# Shaping an antibody Fv against a PIN domain

The target is a PIN domain-containing protein from the Terrabacteria group.

Target sequence: MKILIDTNVVIDLISEREPFVEEAVRLFQKIEQGNLEGYIAATTITNIFYIIRKIEGRAVALEAIKQLLSGLRLCSVDRQTIETALSFDLIDFEDGIQLACATLSQLDGIVTRDREDFLNSPLPVYSPTELLNQLE

Starting Fv, numbered sequentially along each chain: VH: EVQLQQSGAELVRAGSSVKMSCKASGYDFTDGLINWVKQRPGQGLEWIGYIMPFLSLAKYNEKFKGKTTLTVDKSSSTAYMQLRSLTSEDSAVYFCARLNVDTPYFYFDYWGQGTTLTVSS VL: DISMTQGTSSLSARLGDRVTISCRASQDISKKLNWYQQKPDGTVSLLIYYASRLGSGVPSRFSGSGSGTDYSLTISTLEQEDIATYFCQQYRTMRLTFGGGTKLEIK

A model of the two together, with the target as the first chain:
């Protein structure tokens, strides 16, 4: 099962955001086991860098990115991605980029805490708990 | 049989570094998170951090940031902890343990036997 | 961080006694609490998870209870092999913390 992981779910794990970190740890355990193939948009990387850099400094931010890329697959963001994102007309443009990445890469869905941000998605949109229940 | 086999006791000089190992067997190394725990003589247990074996993603207790580096070698199913700039306060027994996170109930289901570190001046 | 306090650092009891070890969290941990046993040779093993659930292979004389901030481990009938130090541990947050431990000895 190939899933795009919303930036906020990655941040929940990396920054240990309560109460969401527990479900993020469980979800990433499925990636660890190979029971889930995790994808992120290239724009997720820049968001992770800035968030971690602010809290823990540049060196820690770069190491976290290296670790994420060792196990997650990266969706490119090119002209076609941007044009596709614009066509979704989502309130948050970055969510549109993530949806475009998932759609153009023919992924099986998106996992996010904020399902309402992906209304009318052509792909299934899961909460972390919903996806965990299907995998278990 | 699940086992976490830790490396032998270490005697090292203050100011140096040490790297100890935790070899997993009897299960898929990517099942669960490898955690490290410190116990000073006559004292309780103190959580150091964990590492996700596949991603190599490590998270640390704030007290041990800068002191500790957690790594894994997936090909040998072995986790490592490096301690640097050693002082007498680092003299302790260090355990590795697997945190089971397959369900909402998180617990250390298997523990290594411990590695004794003695830091001499 | 959530601090965990075990009110007694050392406890002596006779064989056959009912023994209760307490653990208090600095905030509500919603039963996300485990108990571990450390034998005198230093080996550590799981006793109880999620406040009251028995670990695999753990004798039924061990039980756990509690909610909110207050938790306890009970040994209904103390046996010689129960000489150990007992630690509570919370996972309400991923910054895991342990109680200071309660060393149990036979009178």

All structures and outcomes here come from computation, not from experiment.

## CDR-H2 and the target helix around Q67

Trial 1 makes VH S56D in CDR-H2, and its predicted affinity trails far behind that of the starting design, which remains the current lead. VH S56 forms a backbone hydrogen bond to target Q67, while the variant cannot be placed reliably on the target. The larger, charged aspartate may fit poorly against this helix.

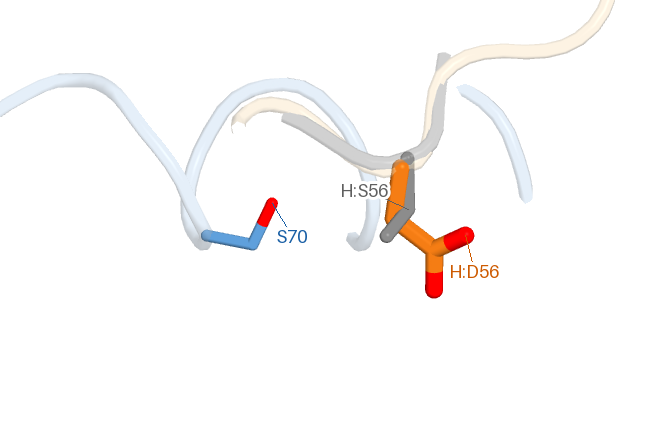
VH S56D is shown near target S70, with the old side chain gray, the new one orange and the target blue. Dashes in these pictures mark polar contacts in a single prediction; the text goes by what most predictions agree on, which may be fewer bonds.

## CDR-H1, CDR-H3 and CDR-L3 along the target helix from V21 to Q33

Trial 2 combines VH D31L, V101L and P104L, for a large predicted loss in affinity. In the current lead, VH D31 hydrogen-bonds to target Q33, VH V101 rests against target V25 and Q29, and VH P104 against target R26. Leucine's side chain cannot hydrogen-bond, and it lacks proline's rigidity. No dependable binding arrangement emerges, however, and no single mutation can be blamed.

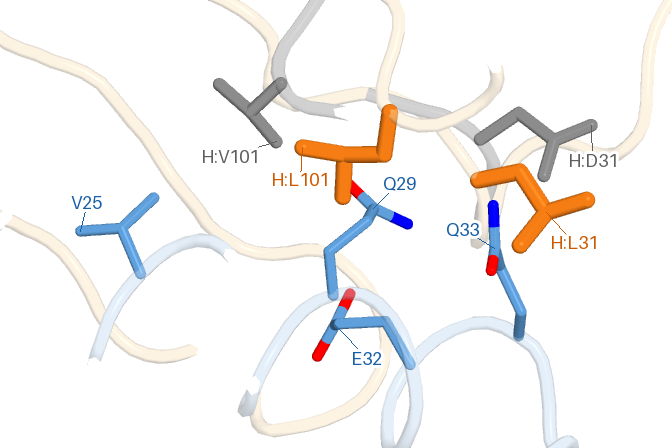
VH V101L and D31L are laid onto the earlier design's pose beside target V25, Q29, E32 and Q33.

In trial 3, with VH D102Y, VL M94W and VL R95E, predicted recognition of the target is far poorer. Beforehand, VH D102 hydrogen-bonds to target Q33, VL M94 lies against target V21, and VL R95 grazes target E16. The variant's placement is uncertain. Bulky rings could crowd the helix, and the new glutamate could repel target E16.

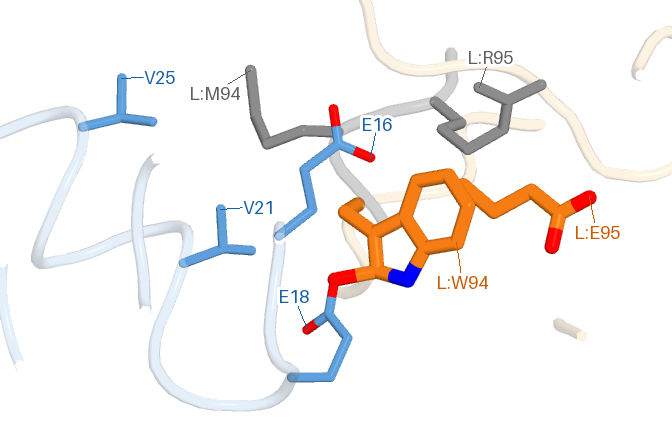
VL M94W and R95E are shown with target E16, E18, V21 and V25.

## The loops around target E32, Q33 and Q67

In trial 4, after VH P53L, VH L57I and VL Y91F, modelled binding remains comparable, and the current lead stays. VH L53 packs against target E32, which proline only brushed. VH I57 keeps target L13 but gives up I14, and VL F91 skims target E22 as tyrosine did. Elsewhere, VH T30 gains contacts while VH M52 and L55 lose target F28, so gains and losses may cancel.

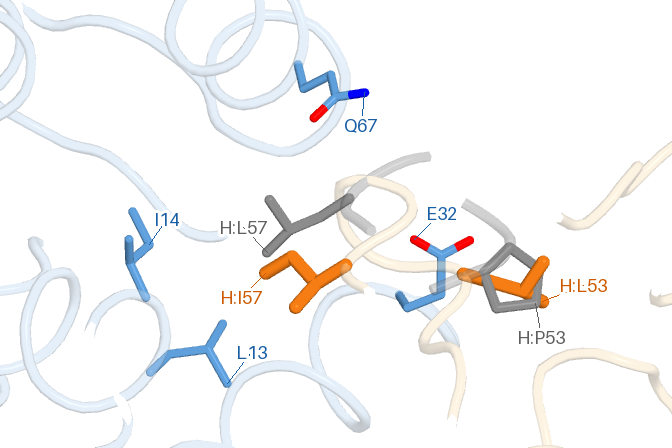
VH L57I and P53L are shown with target L13, I14, E32 and Q67.

Trial 5 makes VH D31S, Y107R and F108L, and predicted affinity comes out ahead. VH S31 gives up aspartate's hydrogen bond to target Q33 and only brushes the helix. VH positions 107 and 108 have no stable target contact before or after. Elsewhere, VH Y50 gains a hydrogen bond to target E16, VH M52 shifts from target L13 to V25, and VH L55 trades a backbone bond to target E32 for packing against Q67. Removing an acid near target E32 may help, as may indirect effects from CDR-H3, but these cannot be separated. All three mutations carry forward in the current lead.

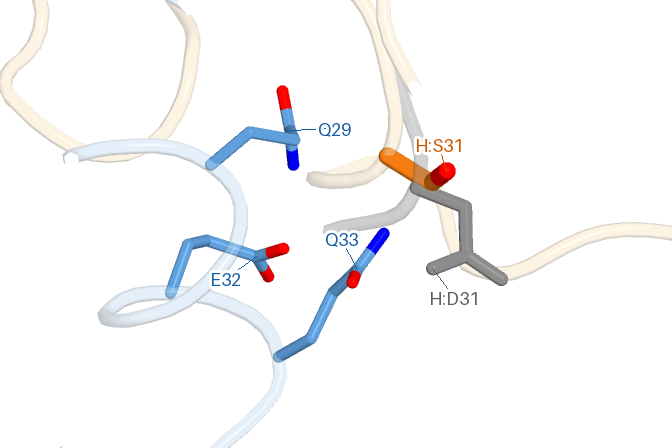
VH D31S is shown with target Q29, E32 and Q33.

In trial 6, the computed affinity conferred by VH S31R, S56A and D102E falls far short of the current lead's. VH R31 now leans on target Q33, and VH A56 packs against target Q67 without the former backbone bond. VH E102 loses the hydrogen bond to target Q33, perhaps because glutamate is too long. Trading polar bonds for packing may be costly here, though each mutation's share is unknown.

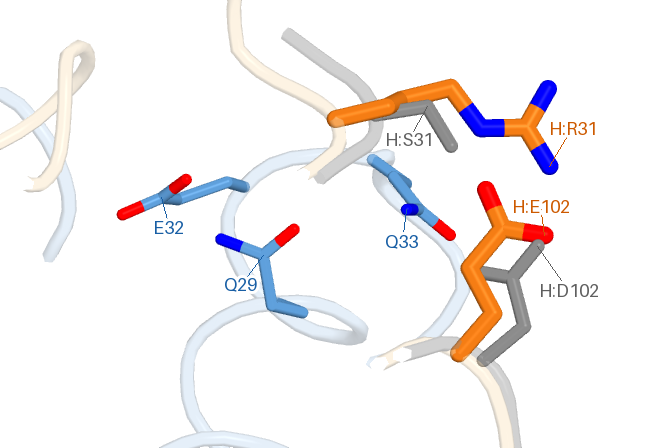
VH D102E and S31R are shown with target Q29, E32 and Q33.

Trial 7 makes VH S56D alone on the updated current lead, giving a predicted loss in affinity. The backbone bond to target Q67 fades to a glancing contact, and VH L33 loses its packing against target V25. This suggests that a side chain can matter to a backbone bond by influencing how its loop sits.

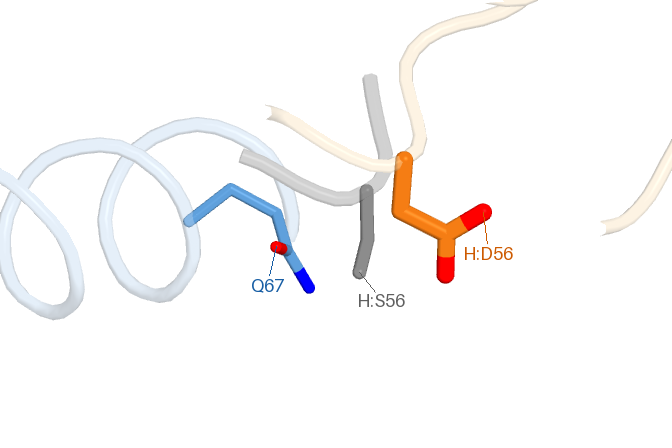
VH S56D is shown with target Q67.

## The loops facing target E22 to E32

In trial 8, with VH T30Y, L57D and F106Y, modelled recognition is much poorer. In the current lead, VH T30 hydrogen-bonds to target E32 and, through its backbone, to Q29. VH L57 covers target L13 and I14, and VH F106 lies across target E22, V25 and R26. The variant has no trustworthy pose. Placing a charge against hydrophobic residues is one plausible cost, and losing threonine's hydrogen bond is another.

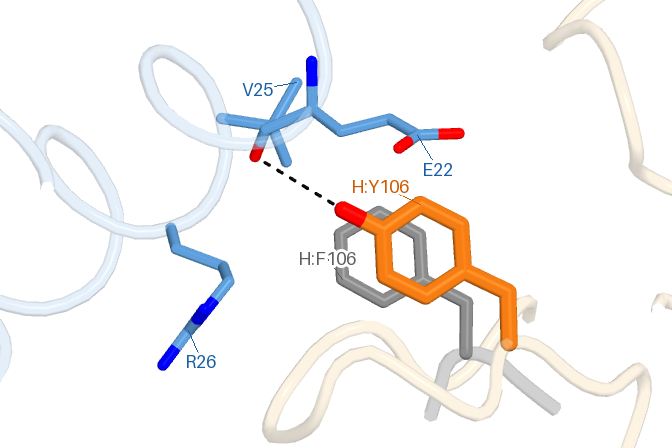
VH F106Y is shown with target E22, V25 and R26.

In trial 9, after VH T30I, L33I and S56E, predicted binding deteriorates sharply. VH I30, which has no hydroxyl, still touches target E32 but loses the hydrogen bonds to it and to Q29. VH I33 only grazes target V25, while VH E56 keeps the backbone bond to target Q67. VH G32 loses its bond to target Q29, and new backbone bonds from VH S31 apparently do not compensate. The individual effects remain unresolved.

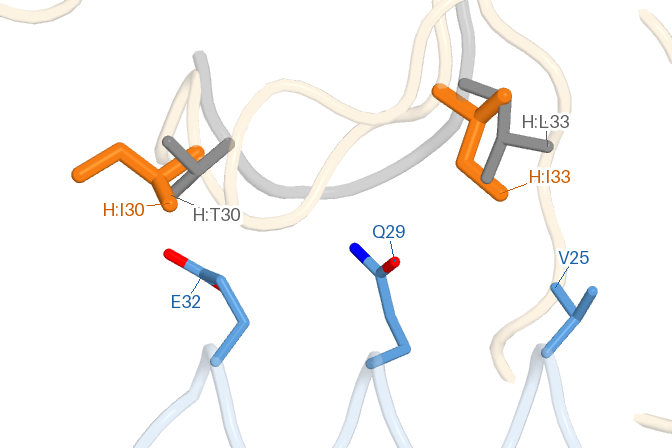
VH T30I and L33I are shown with target V25, Q29 and E32.

Trial 10 makes VH P104I in CDR-H3, and computed affinity comes out behind. Both residues rest against target R26, and VH D102 even gains a backbone bond to target K30, so the contacts do not explain the result. Proline's ring may help hold the loop in shape.

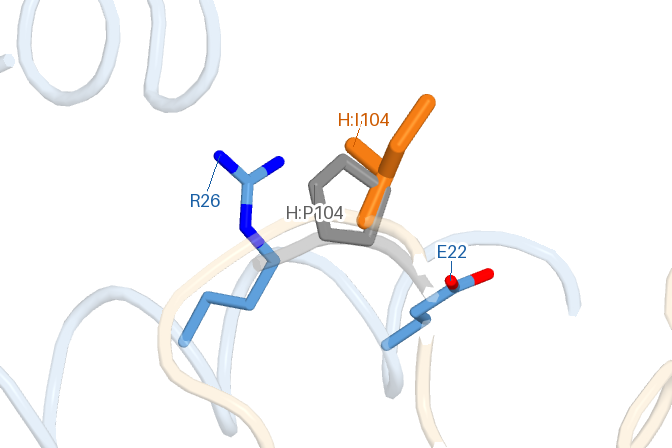
VH P104I is shown with target E22 and R26.

In trial 11, the predicted affinity conferred by VH G32L, VH T103Q and VL T93Y trails the current lead's by a wide margin. Before the change, VH G32 forms a backbone bond to target Q29, VH T103 skims target R26, and VL T93 sits against target E18. No reliable complex emerges afterward. Every replacement is larger, so crowding at any of these sites is possible.

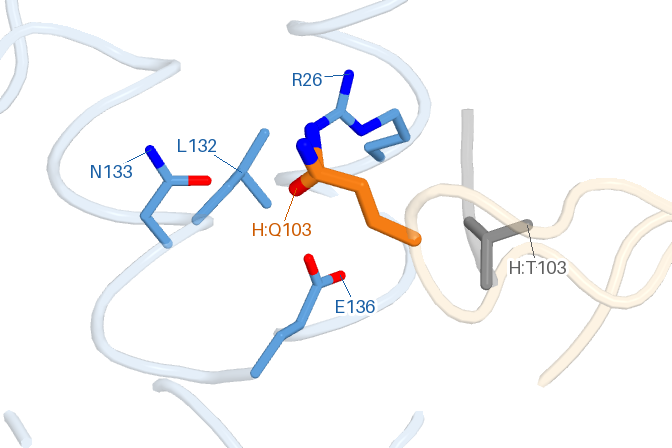
VH T103Q is shown with target R26, L132, N133 and E136.

## CDR-H1 and CDR-H2

Trial 12 makes VH D28T in CDR-H1, for a predicted gain in affinity. VH D28 holds a negative charge close to target E32, also negative. Neutral threonine makes only light contact there, so relief of repulsion is the likely benefit. VH F54 also gains packing against target F28. The mutation joins the current lead.

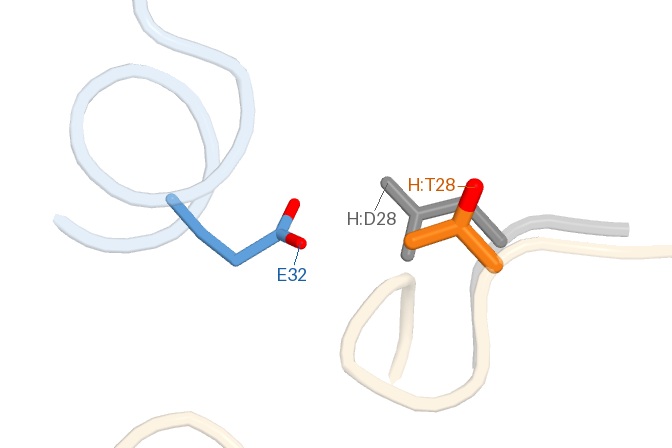
VH D28T is shown with target E32.

In trial 13, with VH K59L in CDR-H2, computed recognition is far poorer. Lysine lies along target E16 and hydrogen-bonds to the backbone of target I14. Leucine keeps the packing but has no amino group to donate that bond. This loss probably outweighs a salt bridge gained between framework residue VH K65 and target E56.

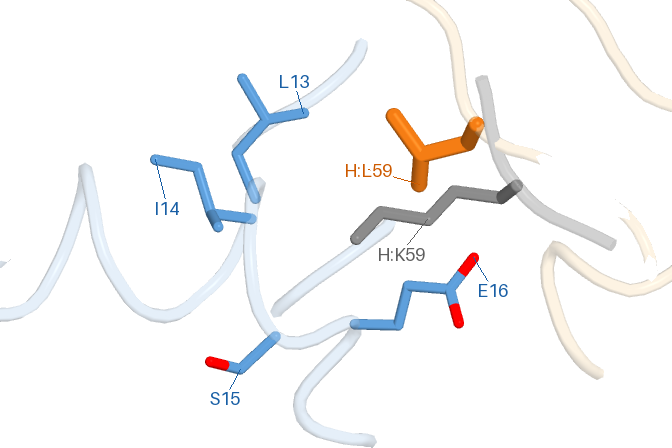
VH K59L is shown with target L13, I14, S15 and E16.

In trial 14, after VH M52V in CDR-H2, modelled binding deteriorates greatly. Methionine reaches target V25, whereas the short, branched valine makes no lasting contact. Nearby, VH F54 loses target I31, VH L55 exchanges target F28 for L68, and VH S56 loses its bond to target Q67. Methionine's reach appears to help seat the whole loop.

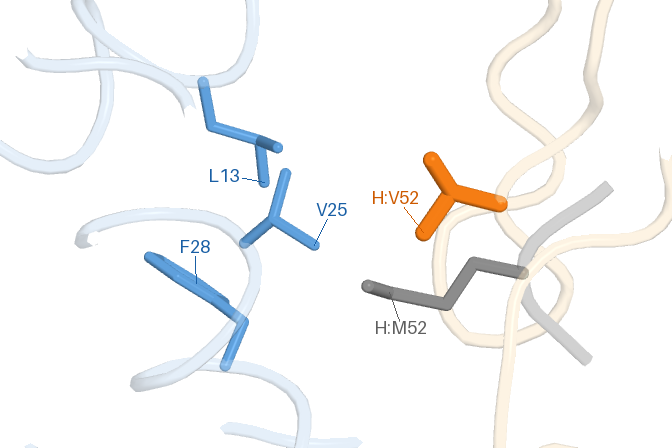
VH M52V is shown with target L13, V25 and F28.

Trial 15 makes VH G32I in CDR-H1, and predicted affinity comes out far behind. Glycine's backbone bond to target Q29 gives way to a faint contact, and VH T30 loses its bond to that residue too. VH M52 and L55 shift from target V25 and F28 toward L13. Having no side chain probably lets glycine bring the backbone close to the helix.

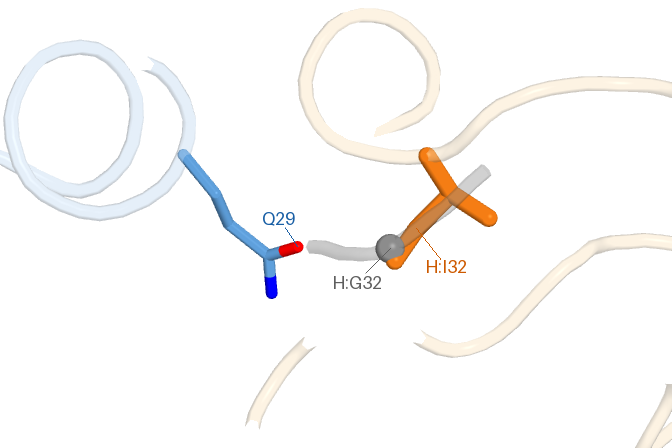
VH G32I is shown with target Q29.

## The whole interface

The best design carries VH D28T, D31S, Y107R and F108L, and is predicted to bind far better than the start, with a confidently modelled interface.

Its sequence: VH: EVQLQQSGAELVRAGSSVKMSCKASGYTFTSGLINWVKQRPGQGLEWIGYIMPFLSLAKYNEKFKGKTTLTVDKSSSTAYMQLRSLTSEDSAVYFCARLNVDTPYFRLDYWGQGTTLTVSS VL: DISMTQGTSSLSARLGDRVTISCRASQDISKKLNWYQQKPDGTVSLLIYYASRLGSGVPSRFSGSGSGTDYSLTISTLEQEDIATYFCQQYRTMRLTFGGGTKLEIK

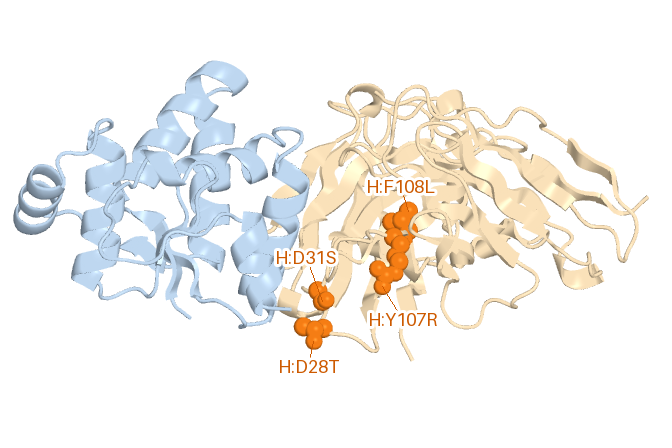
The final complex shows the target pale blue and the binder pale orange, with side chains that differ from the start as orange spheres.

The predictions favor a binder that sets CDR-H1 close against target Q29 and E32, with a hydrogen-bonding threonine at VH 30 and glycine at VH 32. They favor a neutral residue over an acid at VH 28, and possibly at VH 31.

In CDR-H2, they favor a long hydrophobic side chain at VH 52, serine over aspartate at VH 56, and a long hydrogen-bond donor at VH 59. VH F54, L55 and L57 supply hydrophobic cover for target L13, I14, F28 and I31. In CDR-H3, proline is preferred to isoleucine at VH 104. Packing by VH V101, VH F106 and VL M94, hydrogen bonding by VH D102, and a salt bridge from VL K32 to target E22 also persist, though none is tested alone.

The predictions argue against adding negative charge near target E32, putting bulk at VH 32, shortening VH 52, or replacing the hydrogen bond at VH 59 with hydrophobic contact alone.